Biochemist: The target is a tetratricopeptide repeat protein from Verrucomicrobiae.

Target sequence: MLGELQLGHFEEANKELEALPAEARTSHEDLALRAEFYSQTSSWESLREIADLLVTNWPEDAGHWIFLGYATRRCRSIEEAGKVLKEALVRHGKEPLLHFNLACYAAQSGRLDDARRRLAEAIRLDPGMRKLADKDPDLDPLKEADNSV

Starting binder: GMSPEKKRLILKTVLQIPIYLSLVKPEASDEEIERILEEYEEKLKGKSVEELKREFRRLFKEVIYAIMETRGF

Predicted starting complex, target first:
């Protein structure tokens, strides 16, 4: 219900963006905004393609790598998403969300020791990641293993 | 008066707000959203092009963190 009303805002906004001159539609900010729209409409292939372009041209922005992993998990595989985020760590080793997402991927793949190490690193970099970890169902396998001791 | 580059940056920056609100304040009415957009747009008109680019990237990060907090990975 509320999502339908906000989707109407997104459709109106997209019409305005498409009316812009071609050079404005390919700026860094235009492409980044399109990635945000694609994430909201679950347009995973489109998000992956535009995030790949963003990462290629502006690799220094960790957010583009996060969107690329986000889309790749959903339209390709968790294994390929992991490769994307591991590559991102070369430039962005201190970005907590990269370590957090890799912990989620490891937990979903049954690699629980790796999941613990990556989660601990995310929390070390940003203690707020603990609250995110407490409620993320991707980490349930890790919580279940710890409780089975 | 305002340059076309600045107008485009303001528009693109403002358009992130409905995305953000859908994640952090899904109960907001259309009238409340419009009021927020108008007030935010007025604040952006006083900023330089470089300040607008920084504000765009700041809000872009806020949207990503909101996605993680509400939708997970």
């Amino acid at each position: 219900m509320l999502g339908e009303l906000q989707l109407g805002h997104f459709e109106e906004a997209n019409k305005e963006l498409e009316a812009l001159p071609a050079e404005a539609r390919t700026s860094h900010e235009d492409l980044a905004l399109r990635a945000e729209f694609y994430s909201q409409t679950s347009s995973w292939e489109s998000l992956r393609e535009i995030a790949d372009l963003l990462v290629t041209n502006w690799p220094e922005d960790a957010g583009h790598w996060i969107f690329l992993g986000y889309a790749t998990r959903r339209c390709r595989s968790i294994e390929e998403a992991g490769k994307v985020l591991k590559e991102a760590l070369v430039r962005h080793g201190k970005e907590p969300l990269l370590h957090f997402n890799l912990a989620c991927y490891a937990a979903q793949s049954g690699r629980l020791d790796d999941a613990r190490r990556r989660l601990a690193e995310a929390i070390r970099l940003d203690p707020g990641m603990r609250k995110l970890a407490d409620k993320d169902p991707d980490l349930d396998p890790l919580k279940e293993a710890d409780n089975s001791v | 008066g305002m340059s076309p580059e600045k107008k485009r940056l303001i528009l693109k920056t403002v358009l992130q707000i409905p995305i953000y609100l859908s994640l952090v304040k899904p109960e907001a009415s259309d009238e409340e959203i419009e009021r927020i957009l108008e007030e935010y747009e007025e604040k952006l008109k006083g900023k330089s092009v470089e300040e607008l680019k920084r504000e765009f990237r700041r809000l872009f990060k806020e949207v990503i963190y909101a996605i993680m907090e509400t939708r997970g990975f």

Structural biologist: Every structure and binding effect here is computed; nothing is measured.

Biochemist: The first trial gives the binder isoleucine in place of Asp30, arginine in place of Phe56 and lysine in place of Tyr65. Gain, loss or neutral for binding?

Structural biologist: A large predicted loss, with no reliable pose. In the starting binder, Asp30 touches target Leu5, Phe56 rests on target Glu29, Ala32 and Leu33, and Tyr65 hydrogen-bonds to target Glu95. Arginine may suit Phe56's partly nonpolar patch poorly, but its effect isn't isolated.

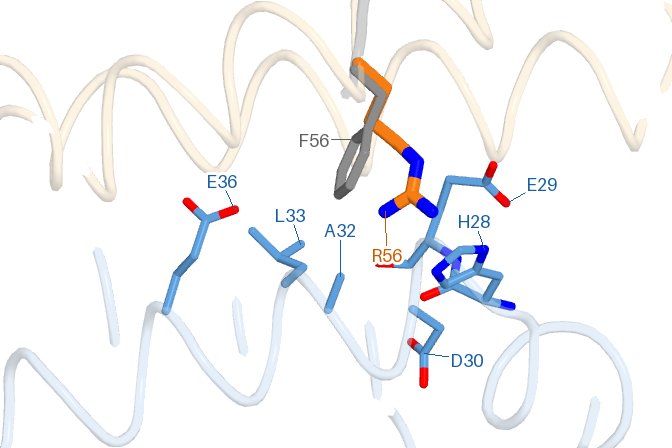
Arginine in place of Phe56, overlaid on the earlier pose near target Glu29, Ala32 and Leu33, with the old side chain gray, the new orange and target residues blue. Here and below, any dashes link polar atoms that lie close in one sampled model; the text goes by what most predictions agree on, which may be fewer bonds.

Biochemist: How do alanine in place of Pro26, tryptophan in place of Phe56 and methionine in place of Phe60 affect complex formation?

Structural biologist: It is predicted to be strongly disfavoured, and the binder can't be placed confidently. Pro26 only grazes the target, but Phe60 sits among target Ala32, Glu36, Gly63, His64 and Phe67. Removing that ring while enlarging its neighbour may spoil the fit.

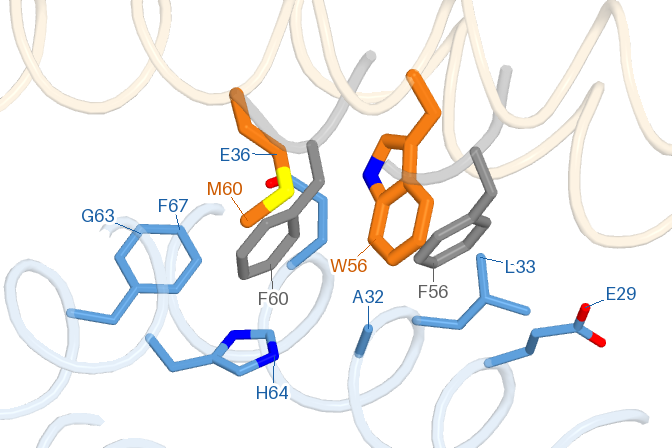
Methionine in place of Phe60 and tryptophan in place of Phe56, with target Ala32, Leu33 and Phe67.

Biochemist: With phenylalanine in place of Leu9 and tyrosine in place of Arg71, is affinity lower, higher or unchanged?

Structural biologist: Predicted affinity is far lower. Leu9 ordinarily lies against target Glu29, while Arg71 hydrogen-bonds to the target's Ser39 backbone and Gln40. Rigid rings may fit badly, though no dependable pose shows how.

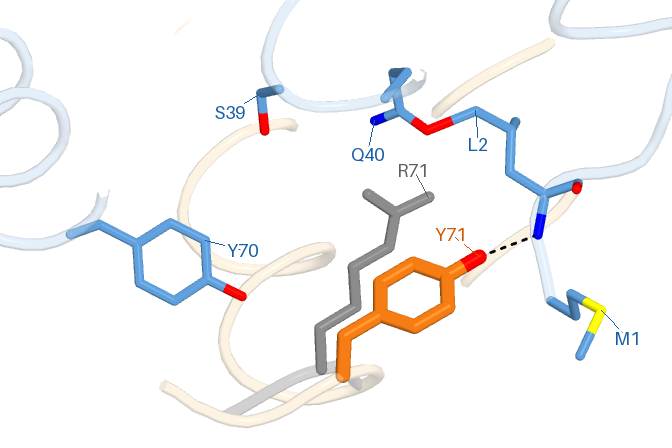
Tyrosine in place of Arg71, with target Ser39, Gln40 and Tyr70.

Biochemist: Gain, loss or no change from arginine in place of Leu15 and tyrosine in place of Ile19?

Structural biologist: A large computed loss, leaving the pose uncertain. Leu15 normally meets target Ala13, Leu17 and Leu33, and Ile19 meets target Phe10, Glu36, Phe37 and Gln40. Burying charge in Leu15's greasy patch is probably costly.

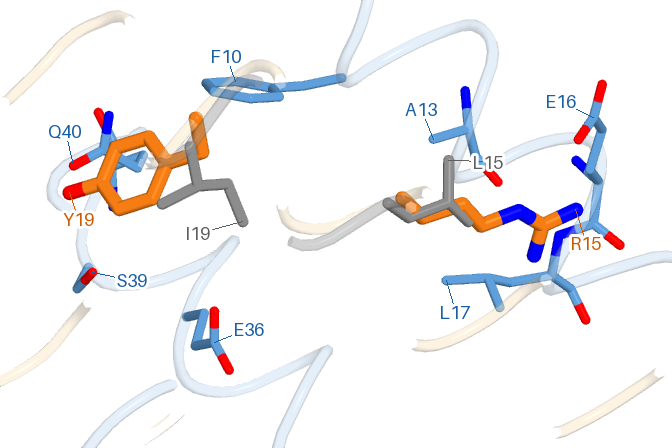
Tyrosine in place of Ile19 and arginine in place of Leu15, overlaid on the earlier pose near target Phe10 and Leu17.

Biochemist: Where does phenylalanine in place of Ile19, with lysine in place of Tyr65, land relative to the running best?

Structural biologist: Below it in predicted binding. Phe19 keeps most of isoleucine's contacts but misses target Phe37. Lys65 gives up tyrosine's hold on target Glu95 and Leu97, forming no steady salt bridge despite its charge. Binder Arg71 also loses its hydrogen bond to target Gln40.

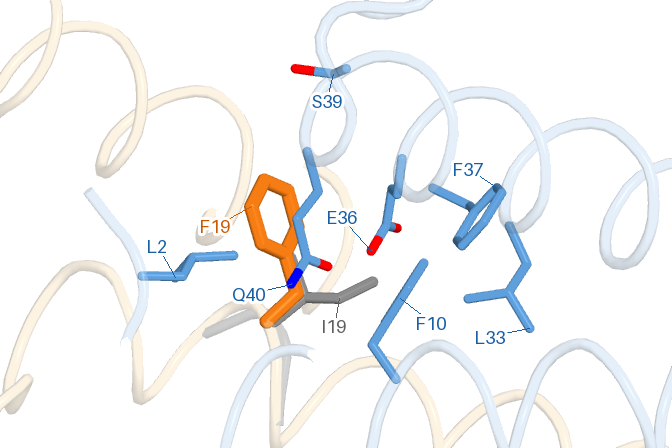
Phenylalanine in place of Ile19, with target Phe10, Phe37 and Gln40.

Biochemist: How would you label valine in place of Ile19 with leucine in place of Phe56?

Structural biologist: A large predicted loss, without a trustworthy pose. Both side chains stay hydrophobic but shrink, so they may no longer fill the space around target Phe37 and Leu33.

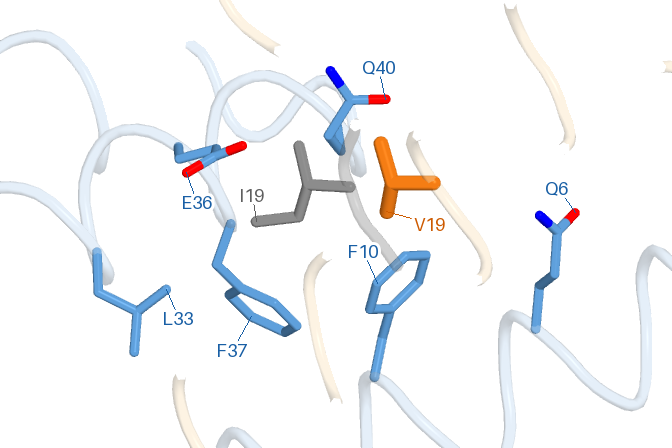
Valine in place of Ile19, with target Phe10, Leu33 and Phe37.

Biochemist: What happens to complex formation with glycine in place of Ala28 and serine in place of Glu69?

Structural biologist: It is expected to be strongly disfavoured. Ala28's faint contact with target Leu2 disappears, while Ser69 still brushes target Leu132. The binder shifts, however: its Lys12 loses target Ala24 and Leu33, and its Gln16 stops hydrogen-bonding to target Glu36. The changed residues' own contacts don't explain that shift.

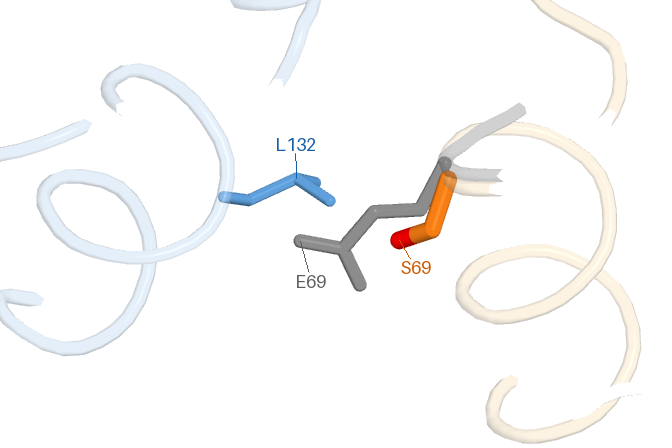
Serine in place of Glu69 near target Leu132, with the old binder overlaid on the new pose.

Biochemist: How much affinity is there with phenylalanine in place of Pro26, leucine in place of Asp30 and valine in place of Tyr65?

Structural biologist: Far less, by prediction, and no clear pose emerges. Valine cannot reproduce tyrosine's hydrogen bond to target Glu95, and removing proline may loosen the binder's loop.

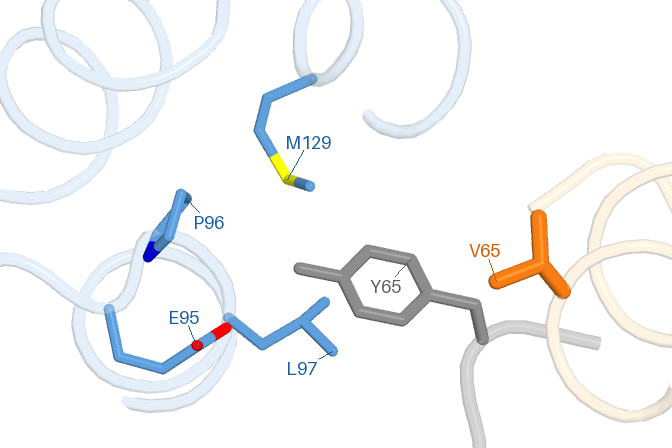
Valine in place of Tyr65, overlaid on the earlier pose near target Glu95 and Leu97.

Biochemist: Gain, loss or no change from leucine in place of Ile19, glutamate in place of Tyr65 and leucine in place of Phe73?

Structural biologist: A large modelled loss, with the placement unresolved. Glu65 could repel target Glu95, while the leucines reshape side chains that meet target Phe37 and Asn101. Any of these could contribute.

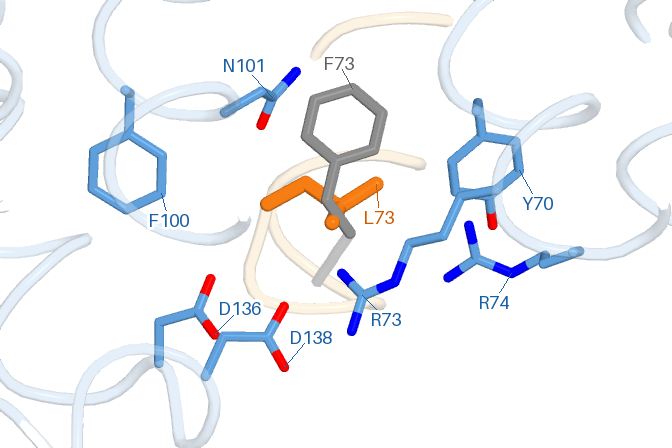
Leucine in place of Phe73, overlaid on the earlier pose near target Arg73, Arg74 and Asn101.

Biochemist: How does the complex fare with arginine in place of Gln16 and tyrosine in place of Gly72?

Structural biologist: Its formation is predicted to be strongly disfavoured. Gln16 hydrogen-bonds to target Glu36, and although arginine offers a complementary charge, no convincing pose results. Arginine may be too long, or the binder's tail may need glycine's flexibility.

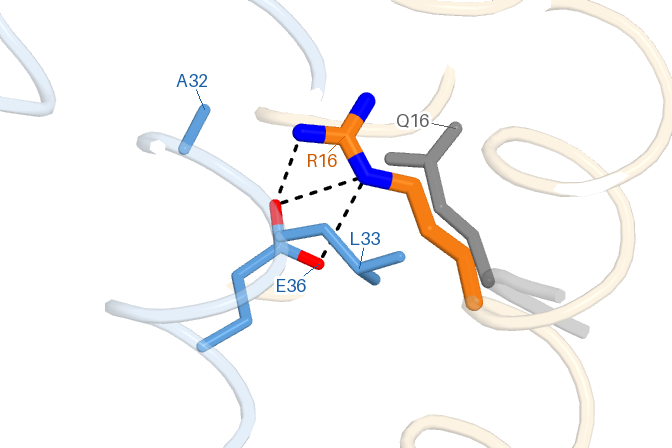
Arginine in place of Gln16, with target Ala32, Leu33 and Glu36.

Biochemist: With leucine in place of Ala28, lysine in place of Asp30 and lysine in place of Phe60, how does affinity compare?

Structural biologist: It is predicted to be far lower, with no settled pose. Lys60 would put a charge where a ring nestles against target Ala32 and Phe67. That is a plausible cause, though the other changes may contribute.

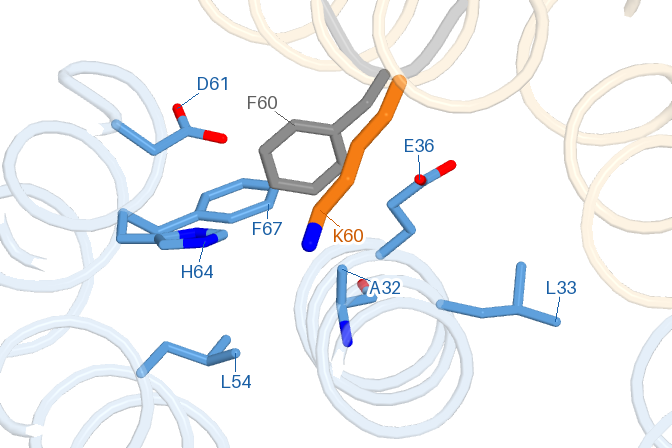
Lysine in place of Phe60, overlaid on the earlier pose near target Ala32, His64 and Phe67.

Biochemist: Gain, loss or no change from arginine in place of Gln16, aspartate in place of Pro18 and glutamate in place of Ile19?

Structural biologist: A large predicted loss, and the new contacts can't be assigned. The acids would lie near target Phe10, where shedding their water is probably expensive. Gln16's hydrogen bond to target Glu36 is also at risk.

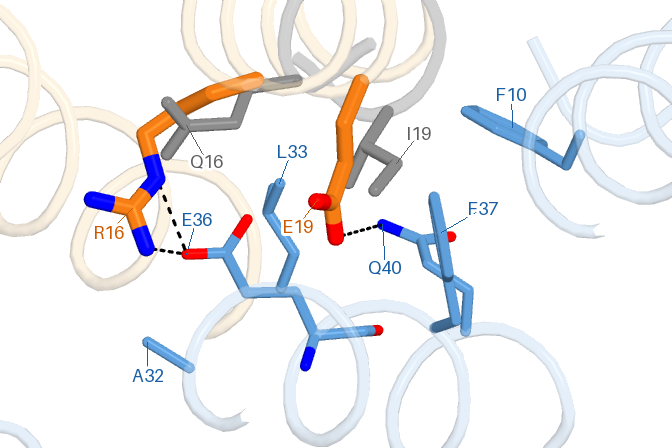
Glutamate in place of Ile19 and arginine in place of Gln16, with target Phe10, Glu36 and Phe37.

Biochemist: Where does arginine in place of Leu11, with glutamine in place of Leu21, land?

Structural biologist: Far below the running best in the predictions, without a reliable pose. Leu11 only skims target Glu16 and Leu21 has no lasting target contact, so the interface explains little. These leucines may support the binder's own fold.

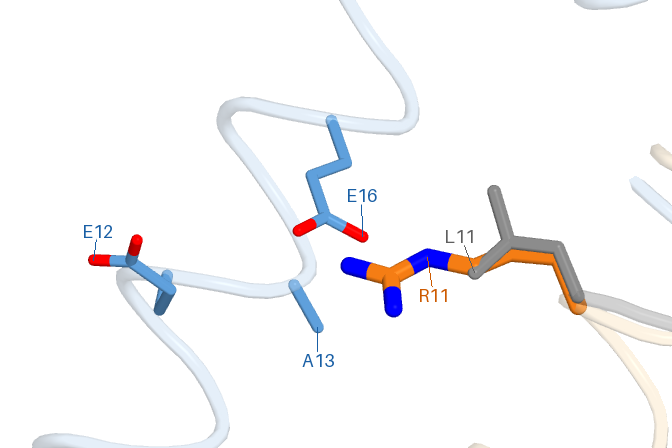
Arginine in place of Leu11, overlaid on the earlier pose near target Glu12, Ala13 and Glu16.

Biochemist: Is threonine in place of Ile67, with glutamine in place of Arg71, a gain, a loss or neutral?

Structural biologist: A predicted gain, and both changes enter the running best. Thr67 keeps contact with target Tyr70 and trades packing against target Phe67 for a hydrogen bond to target Gln40. Gln71 gives up arginine's hydrogen bonds and only brushes target Tyr70 and Arg74. Elsewhere, binder Lys61 gains a salt bridge to target Glu95, and binder Met68 leaves target Leu97. Threonine's hydroxyl may suit this partly polar spot, but neither change can be credited alone.

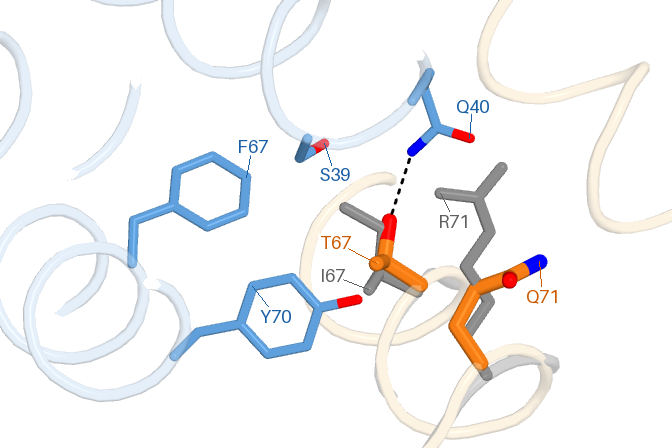
Glutamine in place of Arg71 and threonine in place of Ile67, with target Gln40, Phe67 and Tyr70.

Biochemist: What do phenylalanine in place of Lys61 and valine in place of Tyr65 do to complex formation?

Structural biologist: They are predicted to leave it about the same, and neither is kept. Phe61 exchanges the salt bridge for packing against target Gly63, Ile66, Glu95 and Leu97. Val65 loses target Glu95 and Met129 and hardly reaches Leu97. Binder Gly72 gains a backbone hydrogen bond to target Arg74, while binder Phe73 loses target Cys104. These effects may cancel.

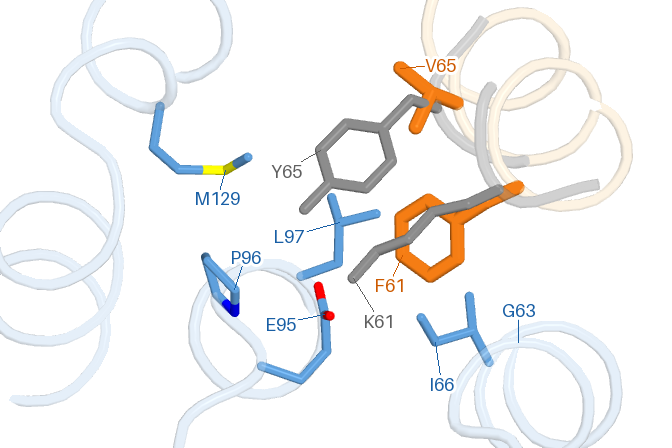
Phenylalanine in place of Lys61 and valine in place of Tyr65, with target Ile66, Glu95 and Leu97.

Biochemist: Is affinity lower, higher or unchanged with isoleucine in place of Val14, phenylalanine in place of Leu15 and glutamate in place of Lys61?

Structural biologist: Lower, as modelled. Position 14 has no steady target contact either way. Phe15 keeps target Ala13 and Leu33 and adds Glu16 and Leu17, but Glu61 loses the salt bridge to target Glu95. Charge repulsion may outweigh the extra packing.

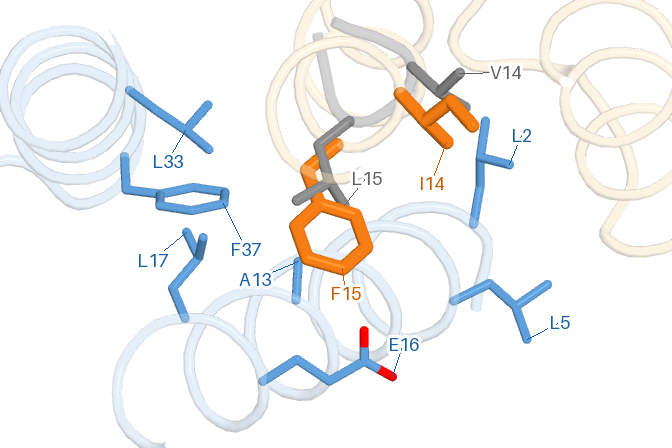
Phenylalanine in place of Leu15 and isoleucine in place of Val14, with target Ala13, Leu17 and Leu33.

Biochemist: Gain, loss or no change from leucine in place of Lys12, leucine in place of Ala28 and proline in place of Asp30?

Structural biologist: A predicted gain, and all three join the running best. Leu12 meets target Glu29, Asp30 and Leu33, just as lysine does, and binder positions 28 and 30 have no steady target contact before or after. The contacts therefore don't explain the gain. Leucine may fit target Leu33 better, or proline may stiffen the binder near its loop.

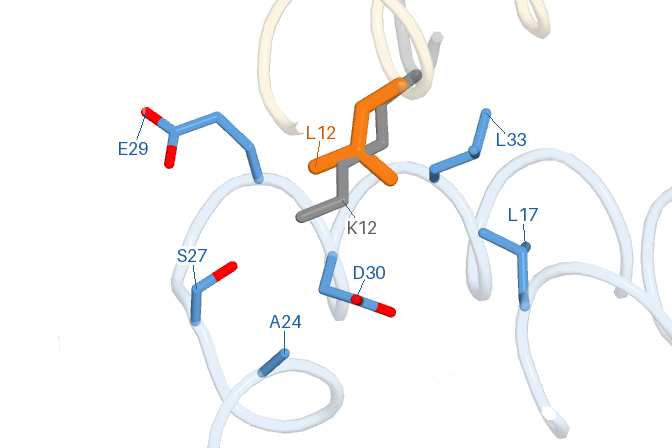
Leucine in place of Lys12, with target Glu29, Asp30 and Leu33.

Biochemist: What of affinity with tyrosine in place of Arg8 and glycine in place of Leu23?

Structural biologist: The variant is expected to retain far less, and its pose is uncertain. In the running best, Arg8 lies against target Leu20, hydrogen-bonds to the target's Ala24 backbone and forms a salt bridge with target Asp30. Tyrosine lacks that charge. Glycine removes Leu23's packing against target Gln40 and may weaken the helix.

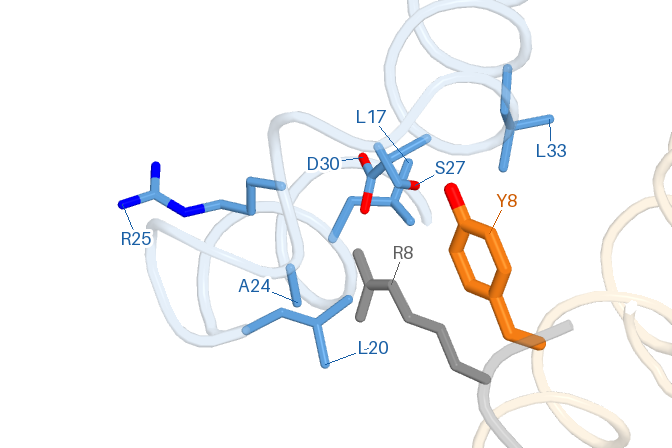
Tyrosine in place of Arg8, overlaid on the earlier pose near target Leu20, Ala24 and Asp30.

Biochemist: Gain, loss or no change from aspartate in place of Glu34, valine in place of Phe60 and tyrosine in place of Phe73?

Structural biologist: A large computed loss. Position 34 has no steady target contact in either form. Val60 only grazes target Ala32 and Glu36, probably leaving the ring's site underfilled. Tyr73 keeps its backbone hydrogen bonds but leaves the target's patch around Leu97, Phe100, Cys104 and Leu132 for Pro137 and Asp138, perhaps because its hydroxyl fits poorly. Binder Gln16 also loses its hydrogen bond to target Glu36.

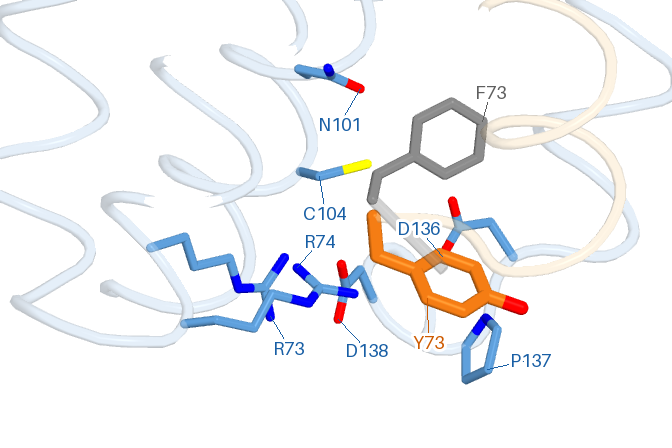
Tyrosine in place of Phe73, with target Arg73, Arg74, Pro137 and Asp138.

Biochemist: Which design is best overall?

Structural biologist: The one with leucine in place of Lys12, leucine in place of Ala28, proline in place of Asp30, threonine in place of Ile67 and glutamine in place of Arg71. It is predicted to bind better than the start, with a confidently modelled interface in which binder Gln71 now hydrogen-bonds to target Gln40 and Tyr70.

Final binder: GMSPEKKRLILLTVLQIPIYLSLVKPELSPEEIERILEEYEEKLKGKSVEELKREFRRLFKEVIYATMETQGF

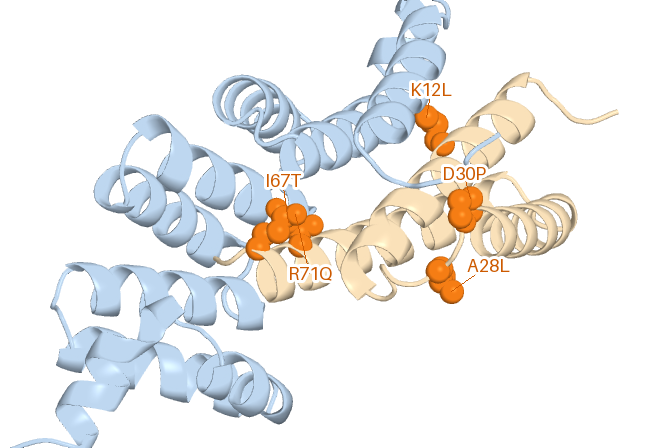
The whole final complex, with the target pale blue, the binder pale orange and side chains that differ from the start as orange spheres.

Biochemist: So what does this target want from a binder?

Structural biologist: The predictions favour closely fitted nonpolar side chains flanked by specific polar contacts. On the binder's first helix, that means Leu12 and Leu15 against target Leu33, and Ile19 against target Phe10 and Phe37. Arg8 supplies a positive charge for target Asp30, and Gln16 a hydrogen bond for target Glu36.

On the binder's third helix, they favour phenylalanines at 56 and 60 around target Ala32, and the neutral polar pair Thr67 and Gln71 beside target Gln40. Tyr65 serves target Glu95 and Leu97, although Phe61 with Val65 does about as well. At the binder's tip, Phe73 covers a largely hydrophobic patch while its backbone bonds to target Arg73 and Arg74.

The predictions disfavour variants with charge at binder positions 15, 19, 56 or 60, acids facing target Glu95, or smaller side chains at 19, 56 or 60. Even changes with little target contact can be costly. Because every trial combines changes, these preferences for individual positions remain inferences.